# Designing a minibinder against a bacterial thioredoxin

The target is a thiol reductase thioredoxin from Gammaproteobacteria. Its binding site combines a stretch of β-strands with a neighbouring helix.

Target sequence: MTPITQQQQLDAVLAARPAVLVLYGGGACGVCQAIKPRLEAMLAAEFAEMDALYVDCQGEASPLCAQQRVFSLPVVQLWFQGQLFETFVRVFSLGEVRRSLQRPYAMLFPPG

Starting sequence of the 63-residue minibinder: NPPKPLISASEVAGYRVLAEIAVKRGSPEERREHLRFLLSRARRYRGEAAEELIAELERLLAQ

Computed backbone of the complex, before any changes:
Amino acid sequence: MTPITQQQQLDAVLAARPAVLVLYGGGACGVCQAIKPRLEAMLAAEFAEMDALYVDCQGEASPLCAQQRVFSLPVVQLWFQGQLFETFVRVFSLGEVRRSLQRPYAMLFPPG
Amino acid sequence: NPPKPLISASEVAGYRVLAEIAVKRGSPEERREHLRFLLSRARRYRGEAAEELIAELERLLAQ
Repeated sequence: MTPITQQQQLDAVLAARPAVLVLYGGGACGVCQAIKPRLEAMLAAEFAEMDALYVDCQGEASPLCAQQRVFSLPVVQLWFQGQLFETFVRVFSLGEVRRSLQRPYAMLFPPG
Repeated sequence: NPPKPLISASEVAGYRVLAEIAVKRGSPEERREHLRFLLSRARRYRGEAAEELIAELERLLAQ
């Protein structure tokens, strides 16, 4: 995942890339640290065209988290064509994220 | 069980972008599959904006 700290970095990726996952986490968040590599592996294996961003809400990127109204961790956002589609807050599974991704990803990156 | 969340204006925009892609692309079969997926997801929300979005998706599916 690419770490970002500024709203303009998020805006630039959303403007340039058709499918973006944003993970909001922190170094003191054990669940965040556990899910991050699992999300990375899932995206690499199943959703290779998707860009992945990481935001450390417990560090320099704290203002970005506030701007995005992230008040608890972890949070995953799914962005398609620069528009927010879904937000997962605190309690969710990798399977729930996968199920939300499958159809929109296929719409944007049709096989063949 | 927690109540269904309200859908945000940003999320409504996300649904509409994907619905537009579904209508413009693929076979009628693929269009229906994509629209049914969006409808299923939209029904997780409550409120006037969600009701309007659901009605729009149902109308597109009826075409």

The target's strands present Phe80, Leu84, Phe85 and Glu86, and its helix presents Arg103, Pro104 and Met107. The binder meets this surface with two helices. None of these binders has been made or tested, so all structures and binding effects are computed. Each round applies one mutation to the best design so far.

## Round 1: Arg41Leu

How does Arg41Leu rate as a change to binding? Harmful, the prediction says.

Arg41, on the binder's second helix, lies against target Phe85, forms a salt bridge with Glu86 and hydrogen-bonds to Ser100. Leucine keeps only the Phe85 contact, which suggests that the polar interactions matter. Arginine stays.

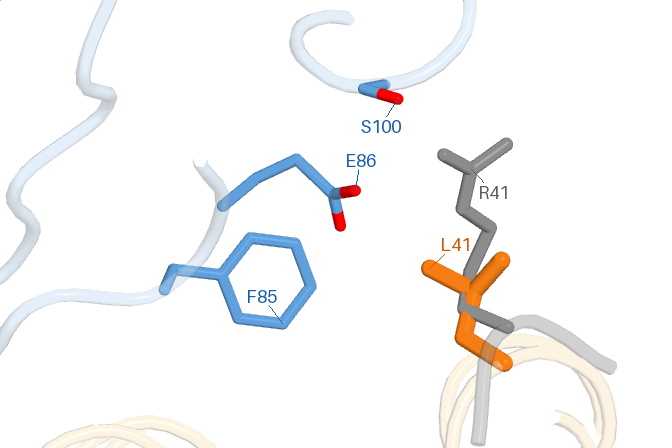
Arg41Leu beside target Phe85, Glu86 and Ser100, with the old side chain gray, the new one orange and target residues blue. Dashes in these pictures mark polar contacts in a single prediction; the text counts only contacts that most of the models share.

## Round 2: Tyr15Ile

Does Tyr15Ile damage binding? It does; predicted binding suffers badly.

Tyr15, on the binder's first helix, rests against target Phe85. With isoleucine, the binder has no reliable placement on the target. A short, branched side chain may be a poor substitute for a flat ring here. Tyrosine is retained.

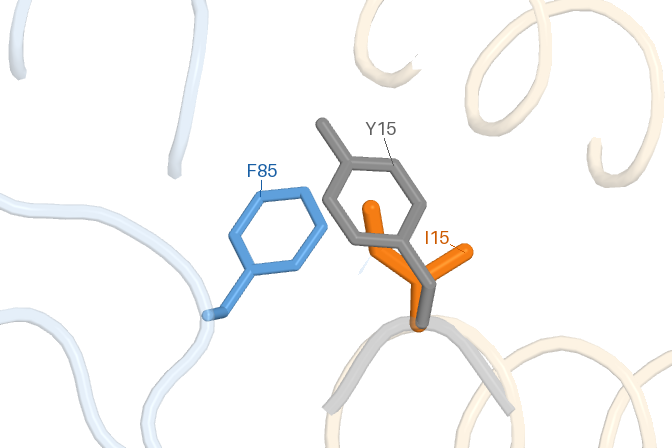
Tyr15Ile laid onto the earlier design's pose, beside target Phe85.

## Round 3: Leu18Phe

Is Leu18Phe bad news for binding? Yes, it is predicted to be very bad news.

Leu18 reaches from the first helix into a hydrophobic patch of target Phe80, Phe85, Pro104 and Met107. Phenylalanine is also hydrophobic, yet it yields no convincing complex, perhaps because the ring is too bulky. Leucine stays.

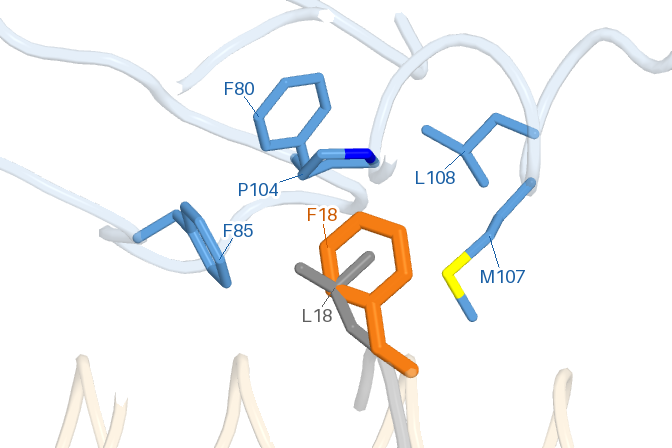
Leu18Phe among target Phe80, Phe85, Pro104, Met107 and Leu108.

## Round 4: Leu38Phe

Does Leu38Phe improve binding, or is it a liability? It is a predicted liability.

Leu38, on the second helix, touches target Phe85 and Met107. Phenylalanine keeps both and adds Pro104, while binder Phe37 picks up target Arg99. These gains do not explain the setback, though the larger ring may strain the fit. The mutation is dropped.

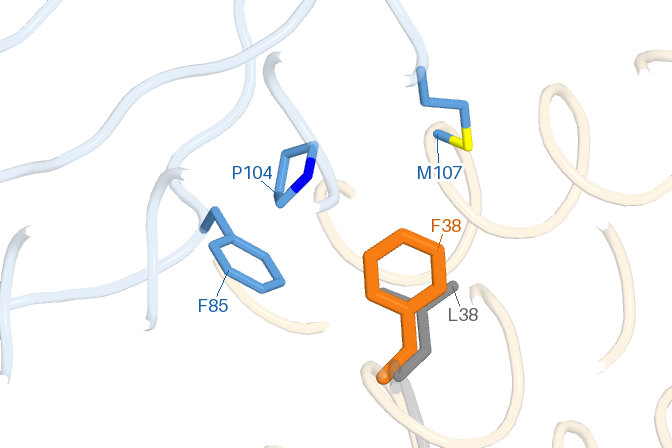
Leu38Phe beside target Phe85, Pro104 and Met107.

## Round 5: Val17Ile

What does Val17Ile do to affinity? It lowers predicted affinity sharply.

Val17, on the first helix, leans on Gln81 in a target loop. Isoleucine is only one carbon larger, but the binder's position becomes uncertain. Space may be tight, although the contacts do not account for so large an effect. Valine remains.

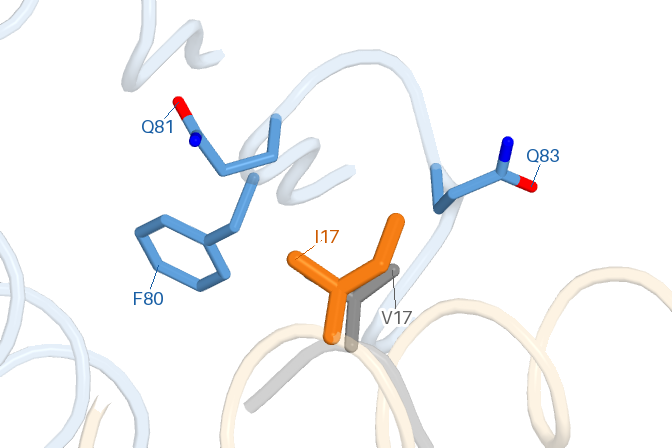
Val17Ile near target Phe80, Gln81 and Gln83.

## Round 6: Leu38Pro

Does binding rise after Leu38Pro? No, computed binding falls steeply.

The binder's leucine sits against target Phe85 and Met107, whereas the proline variant has no dependable bound arrangement. Proline lacks the backbone hydrogen-bond donor a helix relies on, so it probably distorts the second helix. Leucine is kept.

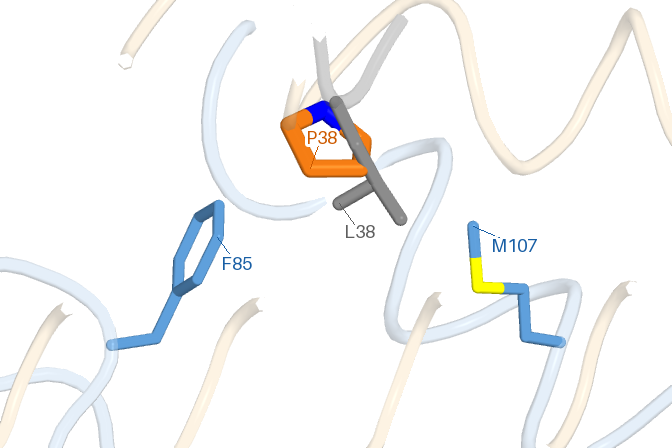
Leu38Pro laid onto the earlier design's pose, beside target Phe85 and Met107.

## Round 7: Ser10Trp

How should Ser10Trp be rated for binding? Very harmful, according to the prediction.

Ser10, on the first helix, touches target Leu84. Once tryptophan replaces it, the binder cannot be placed with confidence. The large indole ring plausibly keeps the helix from approaching the target's strand. Serine stays.

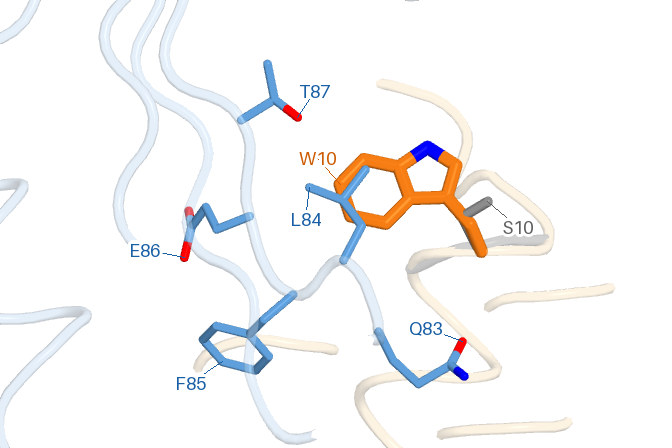
Ser10Trp laid onto the earlier design's pose, alongside target Gln83 through Thr87.

## Round 8: His34Asn

Does His34Asn damage binding? It doesn't; predicted binding improves greatly.

His34, on the second helix, contacts only target Met107. Asparagine preserves that contact and also nestles against target Arg103, making a hydrogen bond to it. An amide oxygen is a good acceptor for arginine, which likely explains the gain. Asn34 is carried forward.

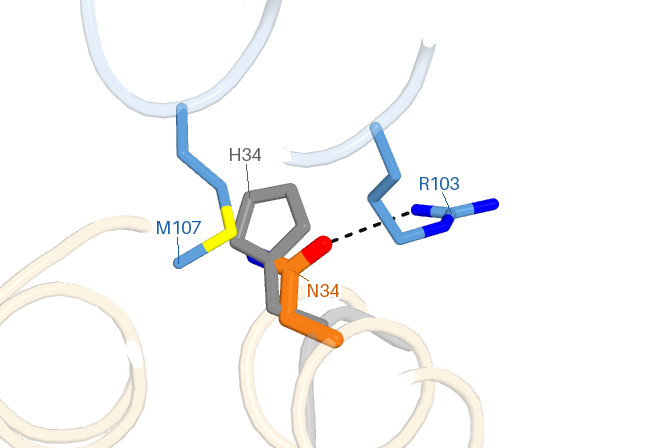
His34Asn beside target Arg103 and Met107.

## Round 9: Tyr15Leu

Is Tyr15Leu bad news for binding? Yes, binding is expected to weaken.

In the best design so far, Tyr15 both touches target Phe85 and hydrogen-bonds to Glu86. Leucine keeps the packing but cannot make the bond. Elsewhere, binder Glu33 loses its salt bridge to target Arg103, and binder Phe37 and Leu38 lose some packing. Gains by binder Glu11 and Ile21 apparently do not compensate, and tyrosine stays.

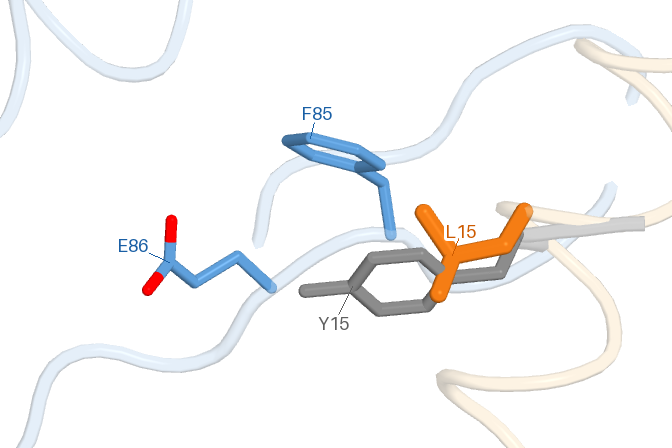
Tyr15Leu beside target Phe85 and Glu86.

## Round 10: Arg46Lys

Does Arg46Lys help binding, or is it a liability? Neither; it is predicted to be roughly neutral.

Position 46 lies in a binder loop, where neither side chain makes lasting contact with the target. Exchanging one positive residue for another there probably leaves the interface undisturbed. Arginine remains.

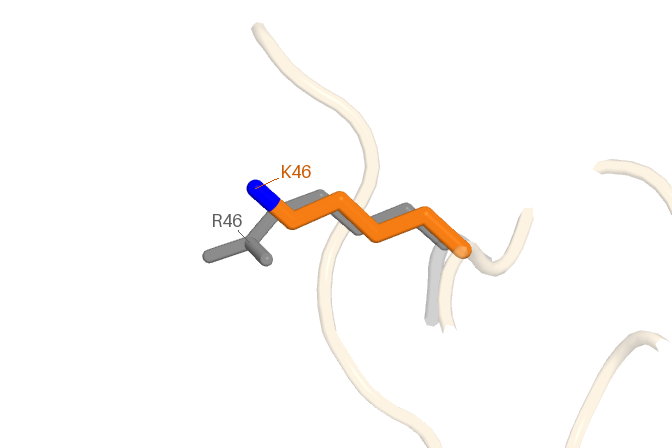
Arg46Lys, with no target residue close enough to be drawn.

## Round 11: Val17Thr

What does Val17Thr do to affinity? It raises the computed affinity.

At this stage binder Val17 touches target Gln81 and Gln83, and threonine does the same. Binder Glu11 gains a hydrogen bond to the backbone of target Thr87, while binder Ala13 loses touch with Gln83. Unlike isoleucine, threonine is about the size of valine, and its hydroxyl may suit the polar glutamines, though no hydrogen bond to them appears. Thr17 is carried forward with Asn34.

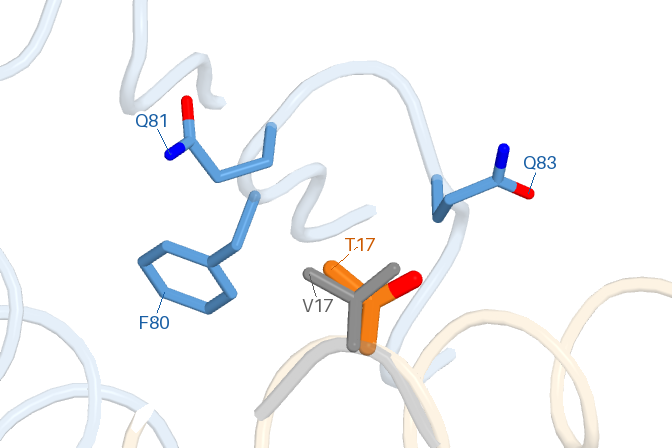
Val17Thr near target Phe80, Gln81 and Gln83.

## Round 12: Tyr15Leu

With Thr17 in place, does binding rise after Tyr15Leu? No, modelled binding falls a long way.

Leucine again gives up the hydrogen bond to target Glu86, and now only grazes Phe85. Binder Ser10 and Glu11 stop packing against target Leu84, and Glu11 loses its bond to the Thr87 backbone. New contacts, including a hydrogen bond from Ser10 to the Leu84 backbone, seem insufficient to offset this. Tyrosine is retained.

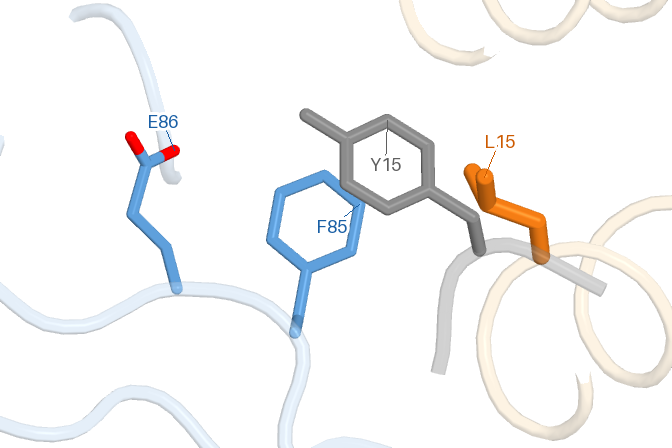
Tyr15Leu with target Phe85 and Glu86.

## Round 13: Tyr15His

How does Tyr15His rate as a change to binding? Beneficial, the prediction says.

Histidine trades tyrosine's hydrogen bond with target Glu86 for one to the backbone of Phe85, and lies against both residues. Binder Glu11 gains packing with Phe85, and binder Arg41 with Phe85 and Glu86. Taken with the isoleucine and leucine results, this suggests that the position suits a ring able to hydrogen-bond. His15 joins the best design so far.

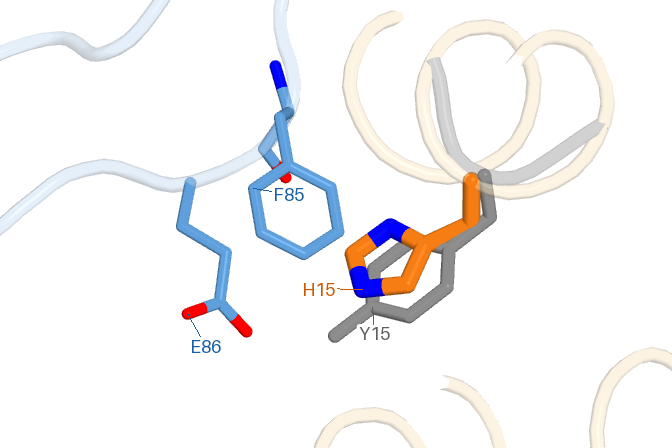
Tyr15His beside target Phe85 and Glu86.

## Round 14: Glu11Ser

Does Glu11Ser damage binding? It does; predicted binding suffers.

Glu11 stretches from the first helix along target Leu84, Phe85 and Glu86, and hydrogen-bonds to both the backbone and side chain of Thr87. Serine manages only a bond to the Phe85 backbone. Binder His15 loses its own bond there and its contact with Glu86, although binder Phe37 gains contact with Phe85. Serine seems too short, and glutamate stays.

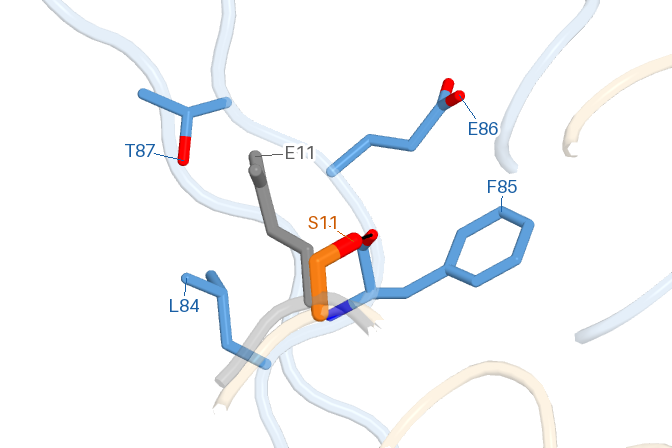
Glu11Ser alongside target Leu84, Phe85, Glu86 and Thr87.

## Round 15: Asn34Gln

Is Asn34Gln bad news for binding? Yes, the prediction is for weaker binding.

Glutamine still touches target Met107 but loses both the packing and the hydrogen bond with Arg103. Binder His15 also loses its bond to the Phe85 backbone and its contact with Glu86. The extra methylene probably puts the amide in the wrong place. Asparagine is kept.

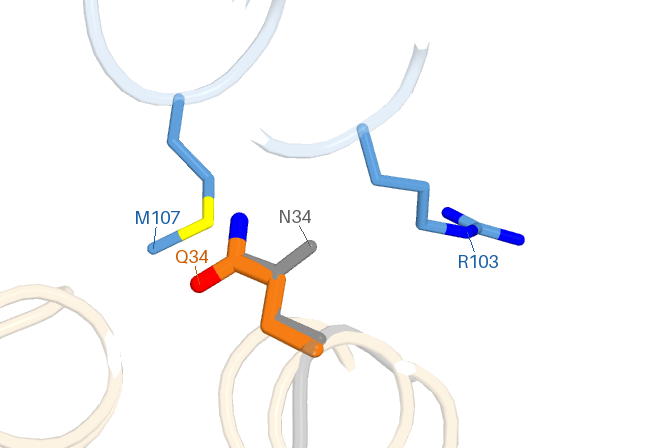
Asn34Gln beside target Arg103 and Met107.

## Round 16: Arg44Leu

Does Arg44Leu improve binding, or is it a liability? Neither; computed binding is about the same.

Arg44, on the second helix, forms a salt bridge with target Glu86 in the starting design, but has no persistent target contact in the best design so far. Leucine has none either, so there is apparently little to lose or gain. Arginine stays.

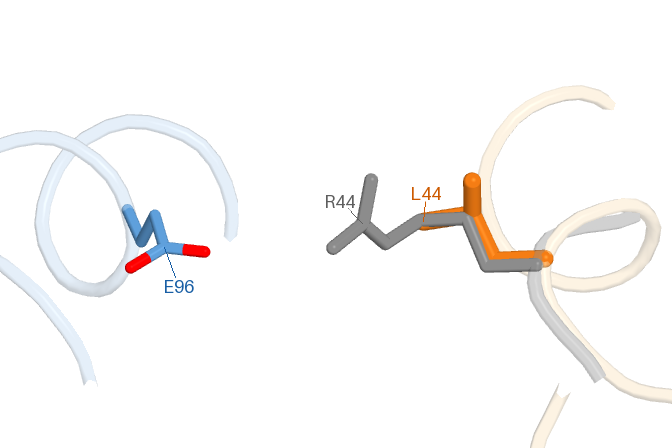
Arg44Leu near target Glu96.

## The best design and what the target favors

The best design overall comes from round 13. It carries Tyr15His, Val17Thr and His34Asn, and is predicted to bind far better than the starting design, with a confidently modelled interface.

Final sequence: NPPKPLISASEVAGHRTLAEIAVKRGSPEERRENLRFLLSRARRYRGEAAEELIAELERLLAQ

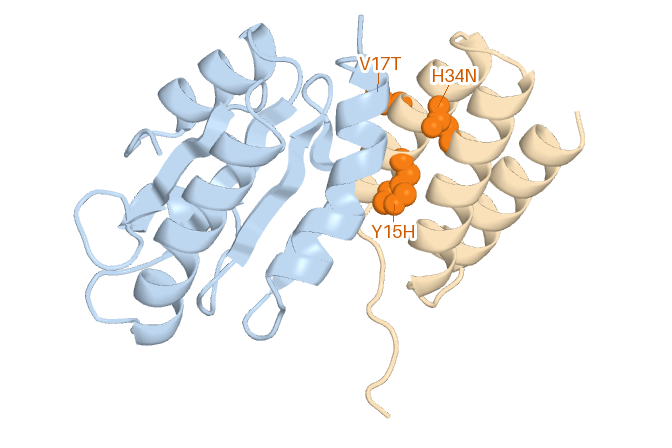
The final complex, with the target pale blue, the binder pale orange and the side chains that differ from the start as orange spheres.

On the binder's first helix, the predictions favor side chains that pack along the target's strand and hydrogen-bond to it: glutamate at 11, reaching Thr87, and histidine at 15, against Phe85 and Glu86. They also favor compact residues at 10 and 17, serine and threonine respectively, and leucine at 18 for the hydrophobic patch.

On the second helix, they favor asparagine's short amide at 34 for target Arg103, leucine at 38 for Phe85, and arginine at 41 for Glu86. Binder Gly14, Ile21, Arg25, Glu33, Phe37 and Tyr45 also contact the target, but no round tests them. The mutations at 44 and 46 make little difference.

The predictions disfavor added bulk at binder positions 10, 17, 18 and 38, proline at 38, and aliphatic replacements at 15 or 41. They also disfavor polar side chains of unsuitable length, such as serine at 11 or glutamine at 34.